The target was an ATPase/histidine kinase/DNA gyrase B/HSP90 domain protein from Candidatus Giovannonibacteria, possibly just one domain of it.

Target sequence: MKKILIIDDDRDFSRLLIGLLSKKYKIFAAYDGEEGLLKTNEIKPDLIILDLKMPKMNGIEFLKKIQTGNQTGELPIPILIVSNLDDTEKISEGIALGVRGYIIKSEENFLTIEQDIDRILL

Starting nanobody, numbered sequentially along the chain: QVQLVESGGGLVQAEGSLRLSCLVSGDISDNYLMGWYRQAPGKQREFVARIFTEELPYYADSVRGRFTISKDNSKKTLYLQMGSLQPEDTAVYYCRLIYGKLYWGQGTQVTVSS

The two are predicted to dock like this:
Amino acid sequence: MKKILIIDDDRDFSRLLIGLLSKKYKIFAAYDGEEGLLKTNEIKPDLIILDLKMPKMNGIEFLKKIQTGNQTGELPIPILIVSNLDDTEKISEGIALGVRGYIIKSEENFLTIEQDIDRILL
Amino acid sequence: QVQLVESGGGLVQAEGSLRLSCLVSGDISDNYLMGWYRQAPGKQREFVARIFTEELPYYADSVRGRFTISKDNSKKTLYLQMGSLQPEDTAVYYCRLIYGKLYWGQGTQVTVSS
């Protein structure tokens, strides 16, 4: 069963995603970038769903840490960004760092999110 | 300075097709996210489709299967192929770019008659 790590400080959003995806995938959660980094190393997930705005270590800082730890300078795990439209500078930075895709919360429903995850993992 | 210019709108009969284009002018890298939005009279602007350099398109449920978004990086142009058009698709269609900040085009009118 493929493993997904959700890194998002919005506990309600994380809970909804876990409910949606737990039939198909083994789901893990982290609620800030520092916890996310530790769990990435421990779990070695097949996909990371990453929020850009988080306490302690934001999503861009997380991406840079994961990229720096990879000798190629590329992201070692496919990453889907989750964001709102109020952070377009970080959205652009995430694209430049080579994330696999984007979920804009105001533009997506949960069926579309599941379909995108299935496209990446299956 | 970055600018977006939509074209390809017009009047079409129901079940017809149109192709919209959005030309990005200005010096930008290929690291951008683009999409199409529309606004019908008296309604709020709504998402239609989104794409970035990864070729993973996203569609609103109302257009899935009928519309196809695509991008030509060499021409810096975003496309929306619209098929099986219905009167409820009548709207001003806007191109949106995220590149450091949010950019909107001026819109192109699509009118679908019954």

Every structure and binding outcome here was computed, and none was measured in an experiment.

## Trial 1: E54->V

The substitution E54->V replaced an acidic residue in the binder's CDR2 that had no steady contact with the target. Predicted affinity stayed about the same, so the starting design remained the reference. V54 only grazed target R100, and a backbone hydrogen bond from binder G100 to target E89 disappeared. The charge at position 54 apparently contributed little.

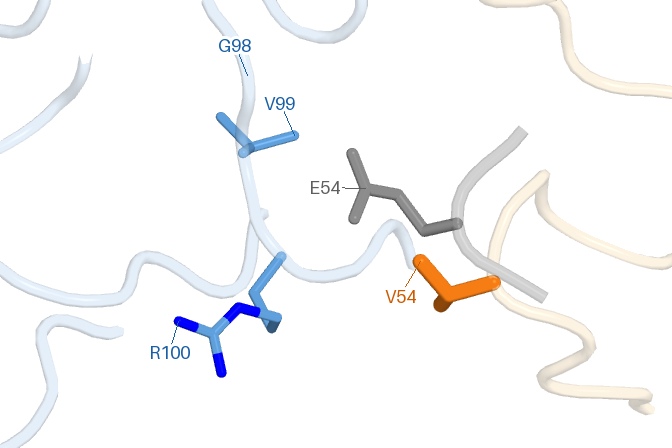
E54->V near target G98, V99 and R100, with the old side chain in gray, the new one in orange and target residues in blue. Dashes in these pictures mark polar contacts in a single prediction; the description keeps to bonds found in a majority of the models.

## Trial 2: N31->T

In CDR1, N31->T changed a residue that rested against target I95 and A96. The substitution was predicted to be harmless but brought no gain, and it was not kept. T31 still met I95 but no longer A96, while binder G100 lost its hydrogen bonds to target T88 and E89. Those contacts seemed to have some slack.

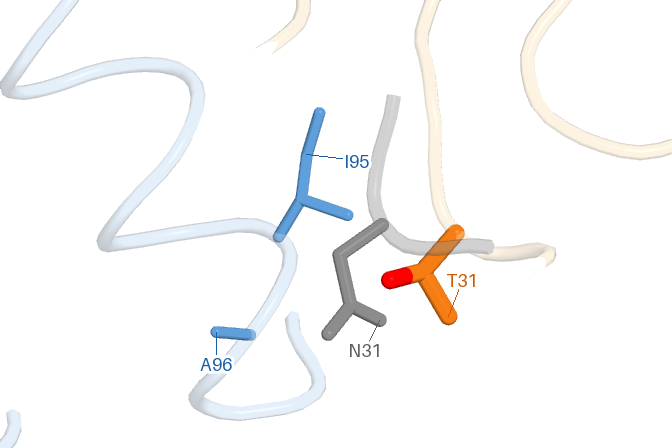
N31->T beside target I95 and A96.

## Trial 3: L33->M, P57->D, R96->I

This trial combined L33->M in CDR1, P57->D in CDR2 and R96->I in CDR3. Binder L33 had lightly touched target I91, I95 and I104, P57 had brushed target R119, and R96 had formed a salt bridge with target E107.

The variant was less likely to bind, by the model, and was dropped. It could not be placed reliably on the target. Losing the salt bridge was a plausible cause, although the three substitutions could not be separated.

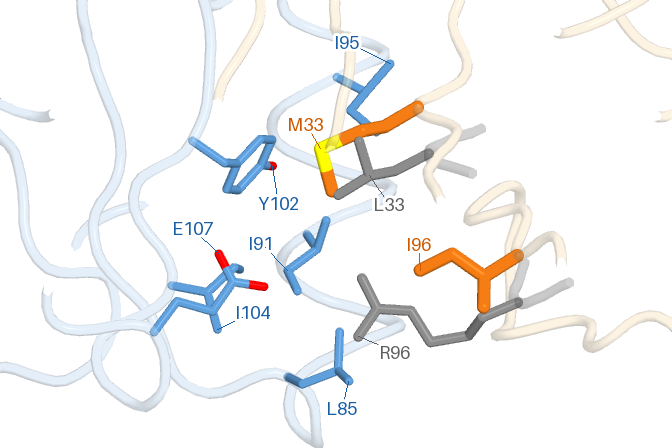
L33->M and R96->I with target L85, I91, I95, Y102, I104 and E107.

## Trial 4: Y32->H

Y32->H put a smaller, more polar ring at a CDR1 position that had only slight contact with target I95. The variant was expected to bind about as well as the reference, which stayed in place. H32 made the same light contact, and the backbone bond between binder G100 and target E89 was lost. So glancing a contact probably depended little on the type of ring.

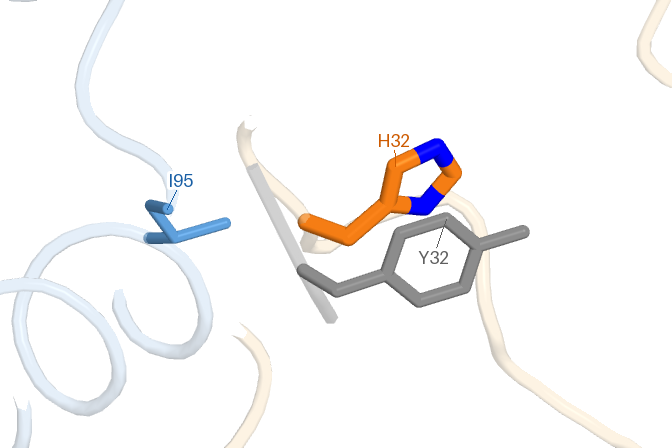
Y32->H next to target I95.

## Trial 5: L33->Y, E54->L, G100->S

L33->Y, E54->L and G100->S were made together. Binder L33 had skimmed target I91, I95 and I104, and E54 had no stable partner. G100, in CDR3, had used its backbone to hydrogen-bond with target T88, S92 and the backbone of E89.

Predicted affinity decreased and the set was discarded. The model gave no dependable binding arrangement. A bulky ring at 33 or an added side chain at 100 might have crowded the target helix, but neither was tested alone here.

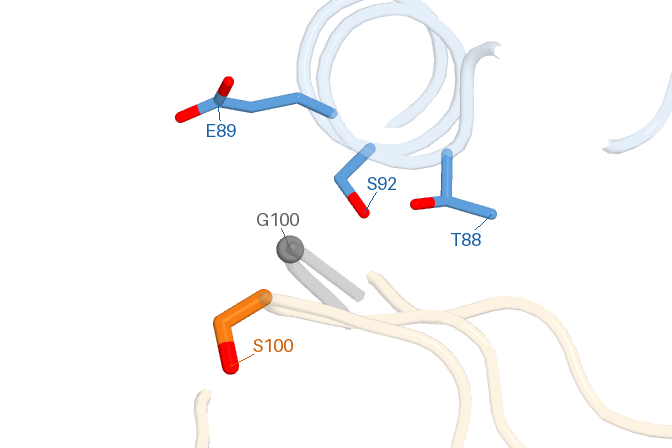
G100->S with target T88, E89 and S92, the variant laid onto the earlier design's pose.

## Trial 6: F52->Y

F52->Y added a hydroxyl to a CDR2 ring that lay against target R100 and G101. The model found the variant about as likely to bind as the reference, and F52 was retained.

Y52 kept those contacts, reached target I95 and V99, and hydrogen-bonded to the V99 backbone. Binder L33 also settled against target Y102. The extra contacts brought no predicted benefit, perhaps because the new bond only repaid the cost of taking water away from the hydroxyl.

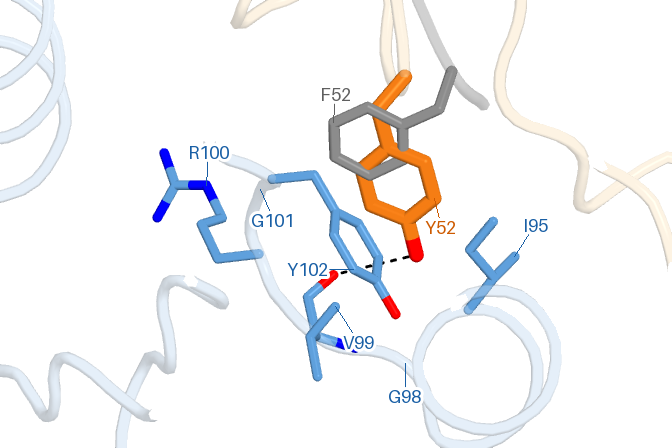
F52->Y among target I95, G98, V99, R100, G101 and Y102.

## Trial 7: R96->L

R96->L, made alone, replaced the CDR3 arginine that paired with target E107. This was predicted to be harmful and was not carried forward. No trustworthy complex emerged. Leucine offers neither charge nor hydrogen bonds to a glutamate, so the result suggested that the salt bridge helped anchor the binder. Its loss could also have accounted for trial 3.

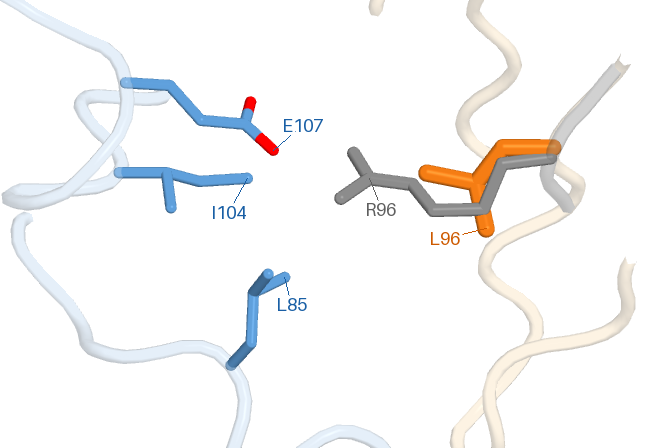
R96->L with target L85, I104 and E107, the variant laid onto the earlier design's pose.

## Trial 8: N31->K, L33->V, R96->F

N31->K and L33->V in CDR1 were joined by R96->F in CDR3. The original residues had, respectively, leaned on target I95 and A96, grazed target I91, I95 and I104, and formed the salt bridge to target E107.

This variant was expected to be a weaker binder, so the reference stood. Its position on the target was uncertain. The result fitted the other hydrophobic replacements of R96, though the CDR1 substitutions may have contributed.

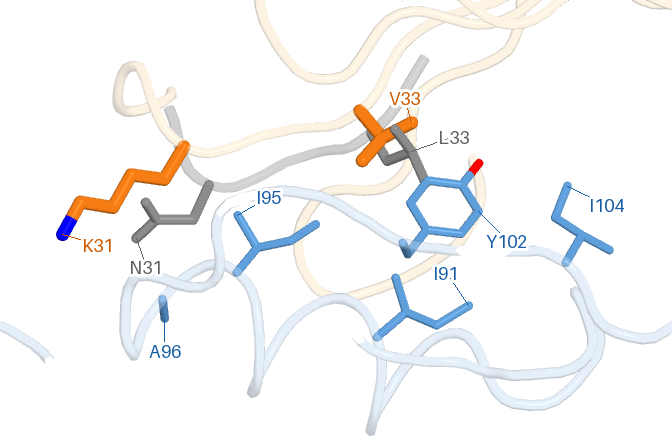
L33->V and N31->K with target I91, I95, A96, Y102 and I104.

## Trial 9: L102->Q

L102->Q made a CDR3 side chain polar where it had sat against target T88. Predicted affinity was essentially unchanged, and the substitution was set aside. Q102 made only faint contact with target L85 and T88. Elsewhere, binder L56 gained contact with target I120, and binder G100 lost its bond to target E89. Close hydrophobic contact at position 102 appeared dispensable.

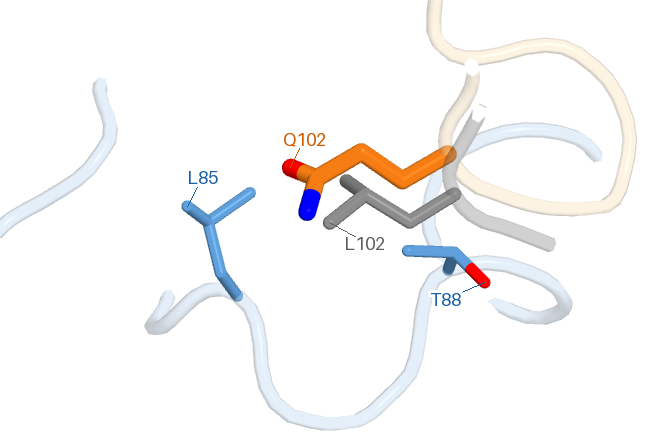
L102->Q near target L85 and T88.

## Trial 10: Y58->G

Y58->G removed a whole side chain from CDR2. The tyrosine had hydrogen-bonded to the backbone of target Y102 and pressed against target Y102, E108 and D116. Predicted affinity increased greatly, and the variant became the new reference.

G58 hardly reached target E108 and T112, but its surroundings rearranged. Binder L33 came against target Y102, and binder F47 and R50 against target E108. R50 gave up its hydrogen bond to the Y102 backbone, its contact with target I104 and its salt bridge with target E107. Despite its own contacts, the tyrosine may have been a wedge that kept the rest of the binder from seating well. Glycine's backbone freedom could also have helped.

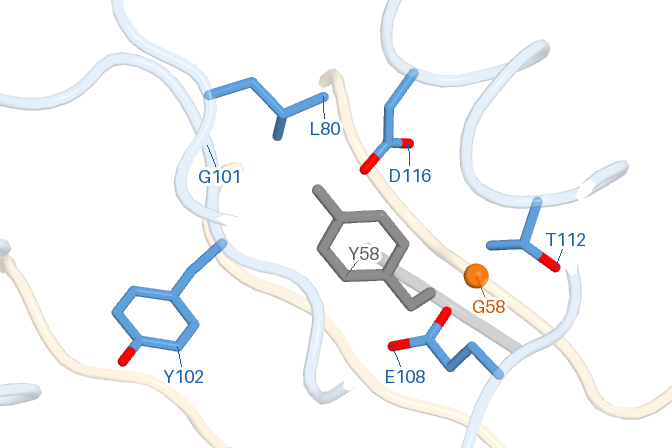
Y58->G with target L80, G101, Y102, E108, T112 and D116.

## Trial 11: E55->Q

E55->Q neutralized a CDR2 residue that just reached target R119. The model treated this as harmless, with no advantage over the Y58->G reference, which was kept. Q55 touched R119 just as lightly. Any attraction between the glutamate and the arginine was probably too weak to matter.

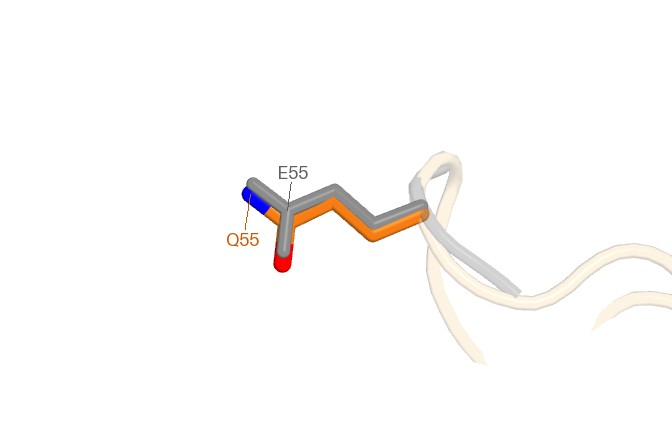
E55->Q, with no target residue close enough to be drawn.

## Trial 12: Y32->N, E55->D, P57->A

Y32->N, E55->D and P57->A each shrank a side chain. Binder Y32 had brushed target I95, and E55 had brushed target R119. In the current reference, P57 lay against R119 and hydrogen-bonded to it through its backbone.

The combination left predicted affinity about where it was and was not adopted. N32 and D55 kept the light contacts, A57 kept the backbone bond without the close packing, and binder F52 gained contact with target Y102. The backbone at 57 seemed able to hold R119 without the proline ring.

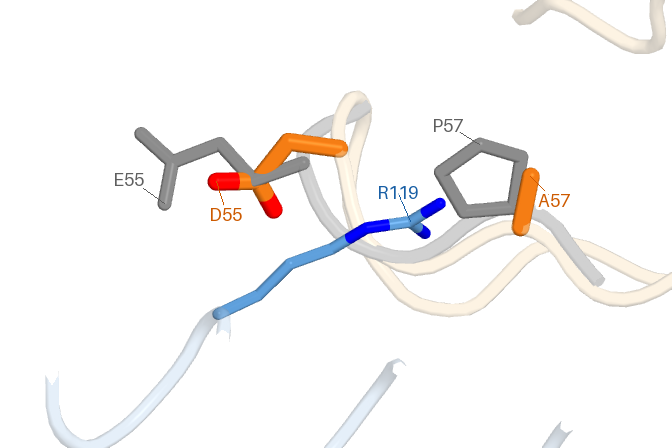
P57->A and E55->D beside target R119.

## Trial 13: T53->N, E54->V, P57->A

T53->N, E54->V and P57->A all fell in CDR2. Neither T53 nor E54 had a lasting contact with the target, while P57 had its packing and backbone bond with target R119. The variant was more likely to bind, by the model, and took over as the reference with all three substitutions.

N53 and V54 still had no steady partners, and A57 preserved the backbone bond. Binder Y32 now rested on target I95, and binder F52 on target Y102. A subtle reshaping of the loop was possible, but the contacts did not clearly explain the gain. E54->V and P57->A had each appeared in neutral variants, yet those backgrounds differed, so T53->N could not be given the credit.

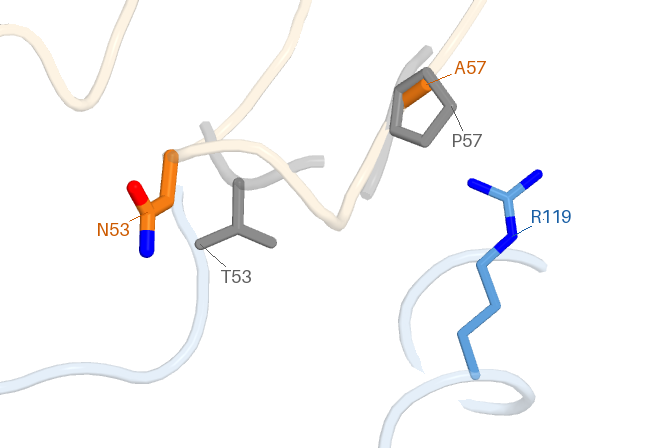
P57->A and T53->N, with target R119.

## Trial 14: G100->F

G100->F placed a large ring on the CDR3 glycine whose backbone bonded to target T88, E89 and S92. The variant was expected to be a much weaker binder and was rejected.

F100 kept the bonds to T88 and S92 and lay against S92, but lost the bond to the E89 backbone. Binder Y32 and F52 also lost their packing with target I95 and Y102, respectively. Losing the E89 bond had been tolerated earlier, so the likelier cause was bulk that disturbed the fit against the helix.

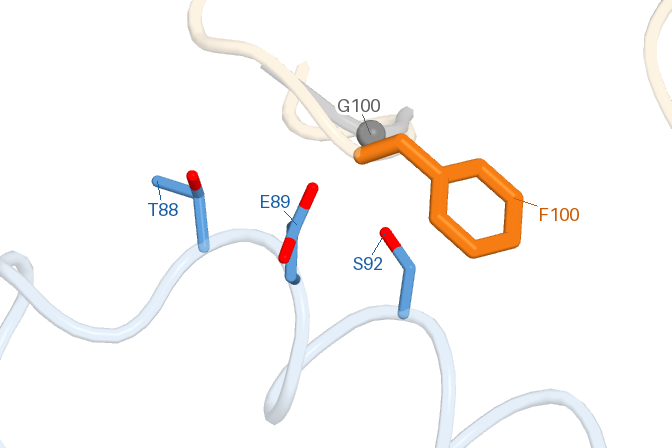
G100->F against target T88, E89 and S92.

## Trial 15: F52->Y

F52->Y was tried again on the current reference, where the phenylalanine already covered target I95, V99, R100, G101 and Y102. This time predicted affinity decreased, and F52 stayed.

Y52 kept all these contacts and again bonded to the V99 backbone, while binder Y32 lost its packing on target I95. In trial 6 the tyrosine had widened the contact area, but here it reached nothing new. The hydroxyl may have carried a cost in both settings, with less to offset it in this one.

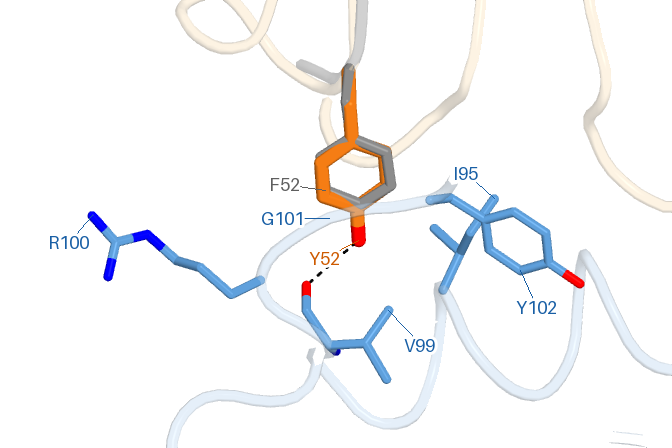
F52->Y with target I95, V99, R100, G101 and Y102.

## Trial 16: R50->M

R50->M swapped a charged CDR2 side chain for a long neutral one. The arginine had lain against target E108 and formed salt bridges with E108 and D116. The substitution was predicted to be very harmful and was not kept. The model could no longer settle on a bound arrangement. Methionine probably left those acidic residues without a countercharge.

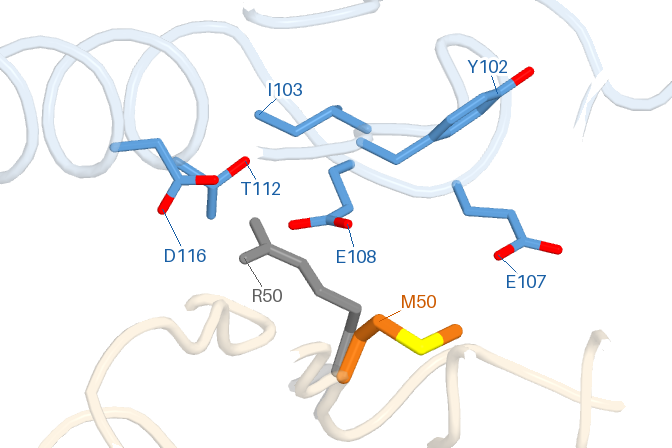
R50->M with target Y102, I103, E107, E108, T112 and D116, the variant laid onto the earlier design's pose.

## Trial 17: L56->R, I98->M, G100->T

L56->R in CDR2 came with I98->M and G100->T in CDR3. Binder L56 had nestled against target D116, R119 and I120, and I98 against target T88 and I91. G100 had made its backbone bonds to target T88, E89 and S92.

The variant was far less likely to bind, by the model, and was dropped. No reliable placement was found. A side chain at 100 was suspect, given trial 14, and R56 might have been repelled by target R119, but the individual effects were unresolved.

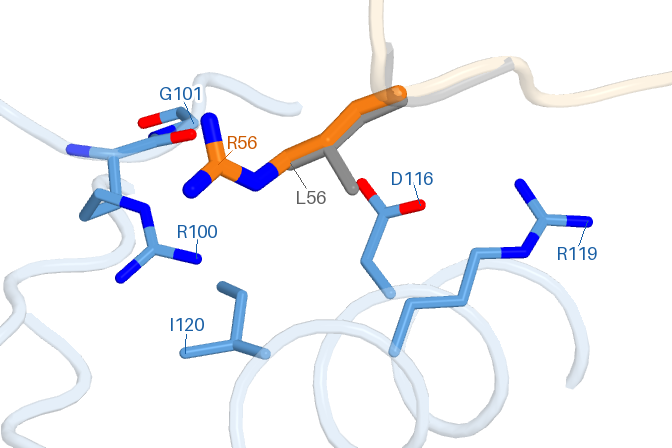
L56->R with target R100, G101, D116, R119 and I120, the variant laid onto the earlier design's pose.

## Final design

The best design was the reference from trial 13, carrying T53->N, E54->V, P57->A and Y58->G. It was expected to be a much stronger binder than the starting nanobody, and its interface was modelled with confidence.

Final sequence: QVQLVESGGGLVQAEGSLRLSCLVSGDISDNYLMGWYRQAPGKQREFVARIFNVELAGYADSVRGRFTISKDNSKKTLYLQMGSLQPEDTAVYYCRLIYGKLYWGQGTQVTVSS

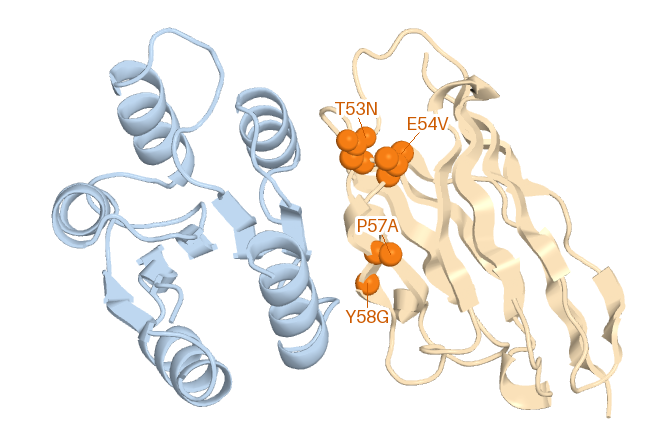
The whole final complex, with the target in pale blue, the binder in pale orange and side chains that differ from the start as orange spheres.

## What the target wanted

The predictions favored arginines facing the target's acidic residues: binder R96 for E107, and R50 for E108 and D116. Hydrophobic replacement of either lowered predicted affinity. Binder Y37, F47, D61 and R64 added framework contacts with target E107, E108, N109 and L111, but were never varied.

The model also preferred glycine at binder positions 58 and 100. Removing Y58 gave the largest predicted gain, and every variant with a side chain at 100, beside the target's T88 to S92 helix, fared worse, although only phenylalanine was tested alone.

Phenylalanine suited binder position 52, over target I95 and V99 to Y102. Binder L33, L56 and I98 supplied further hydrophobic contact, with their individual importance unresolved, and the backbone at 57 held target R119. Positions 31, 32, 54, 55 and 102 tolerated the single substitutions tried. The predictions argued against removing either anchoring charge, adding bulk at 58 or 100, or assuming that an extra hydrogen bond, like that of Y52, would improve the design.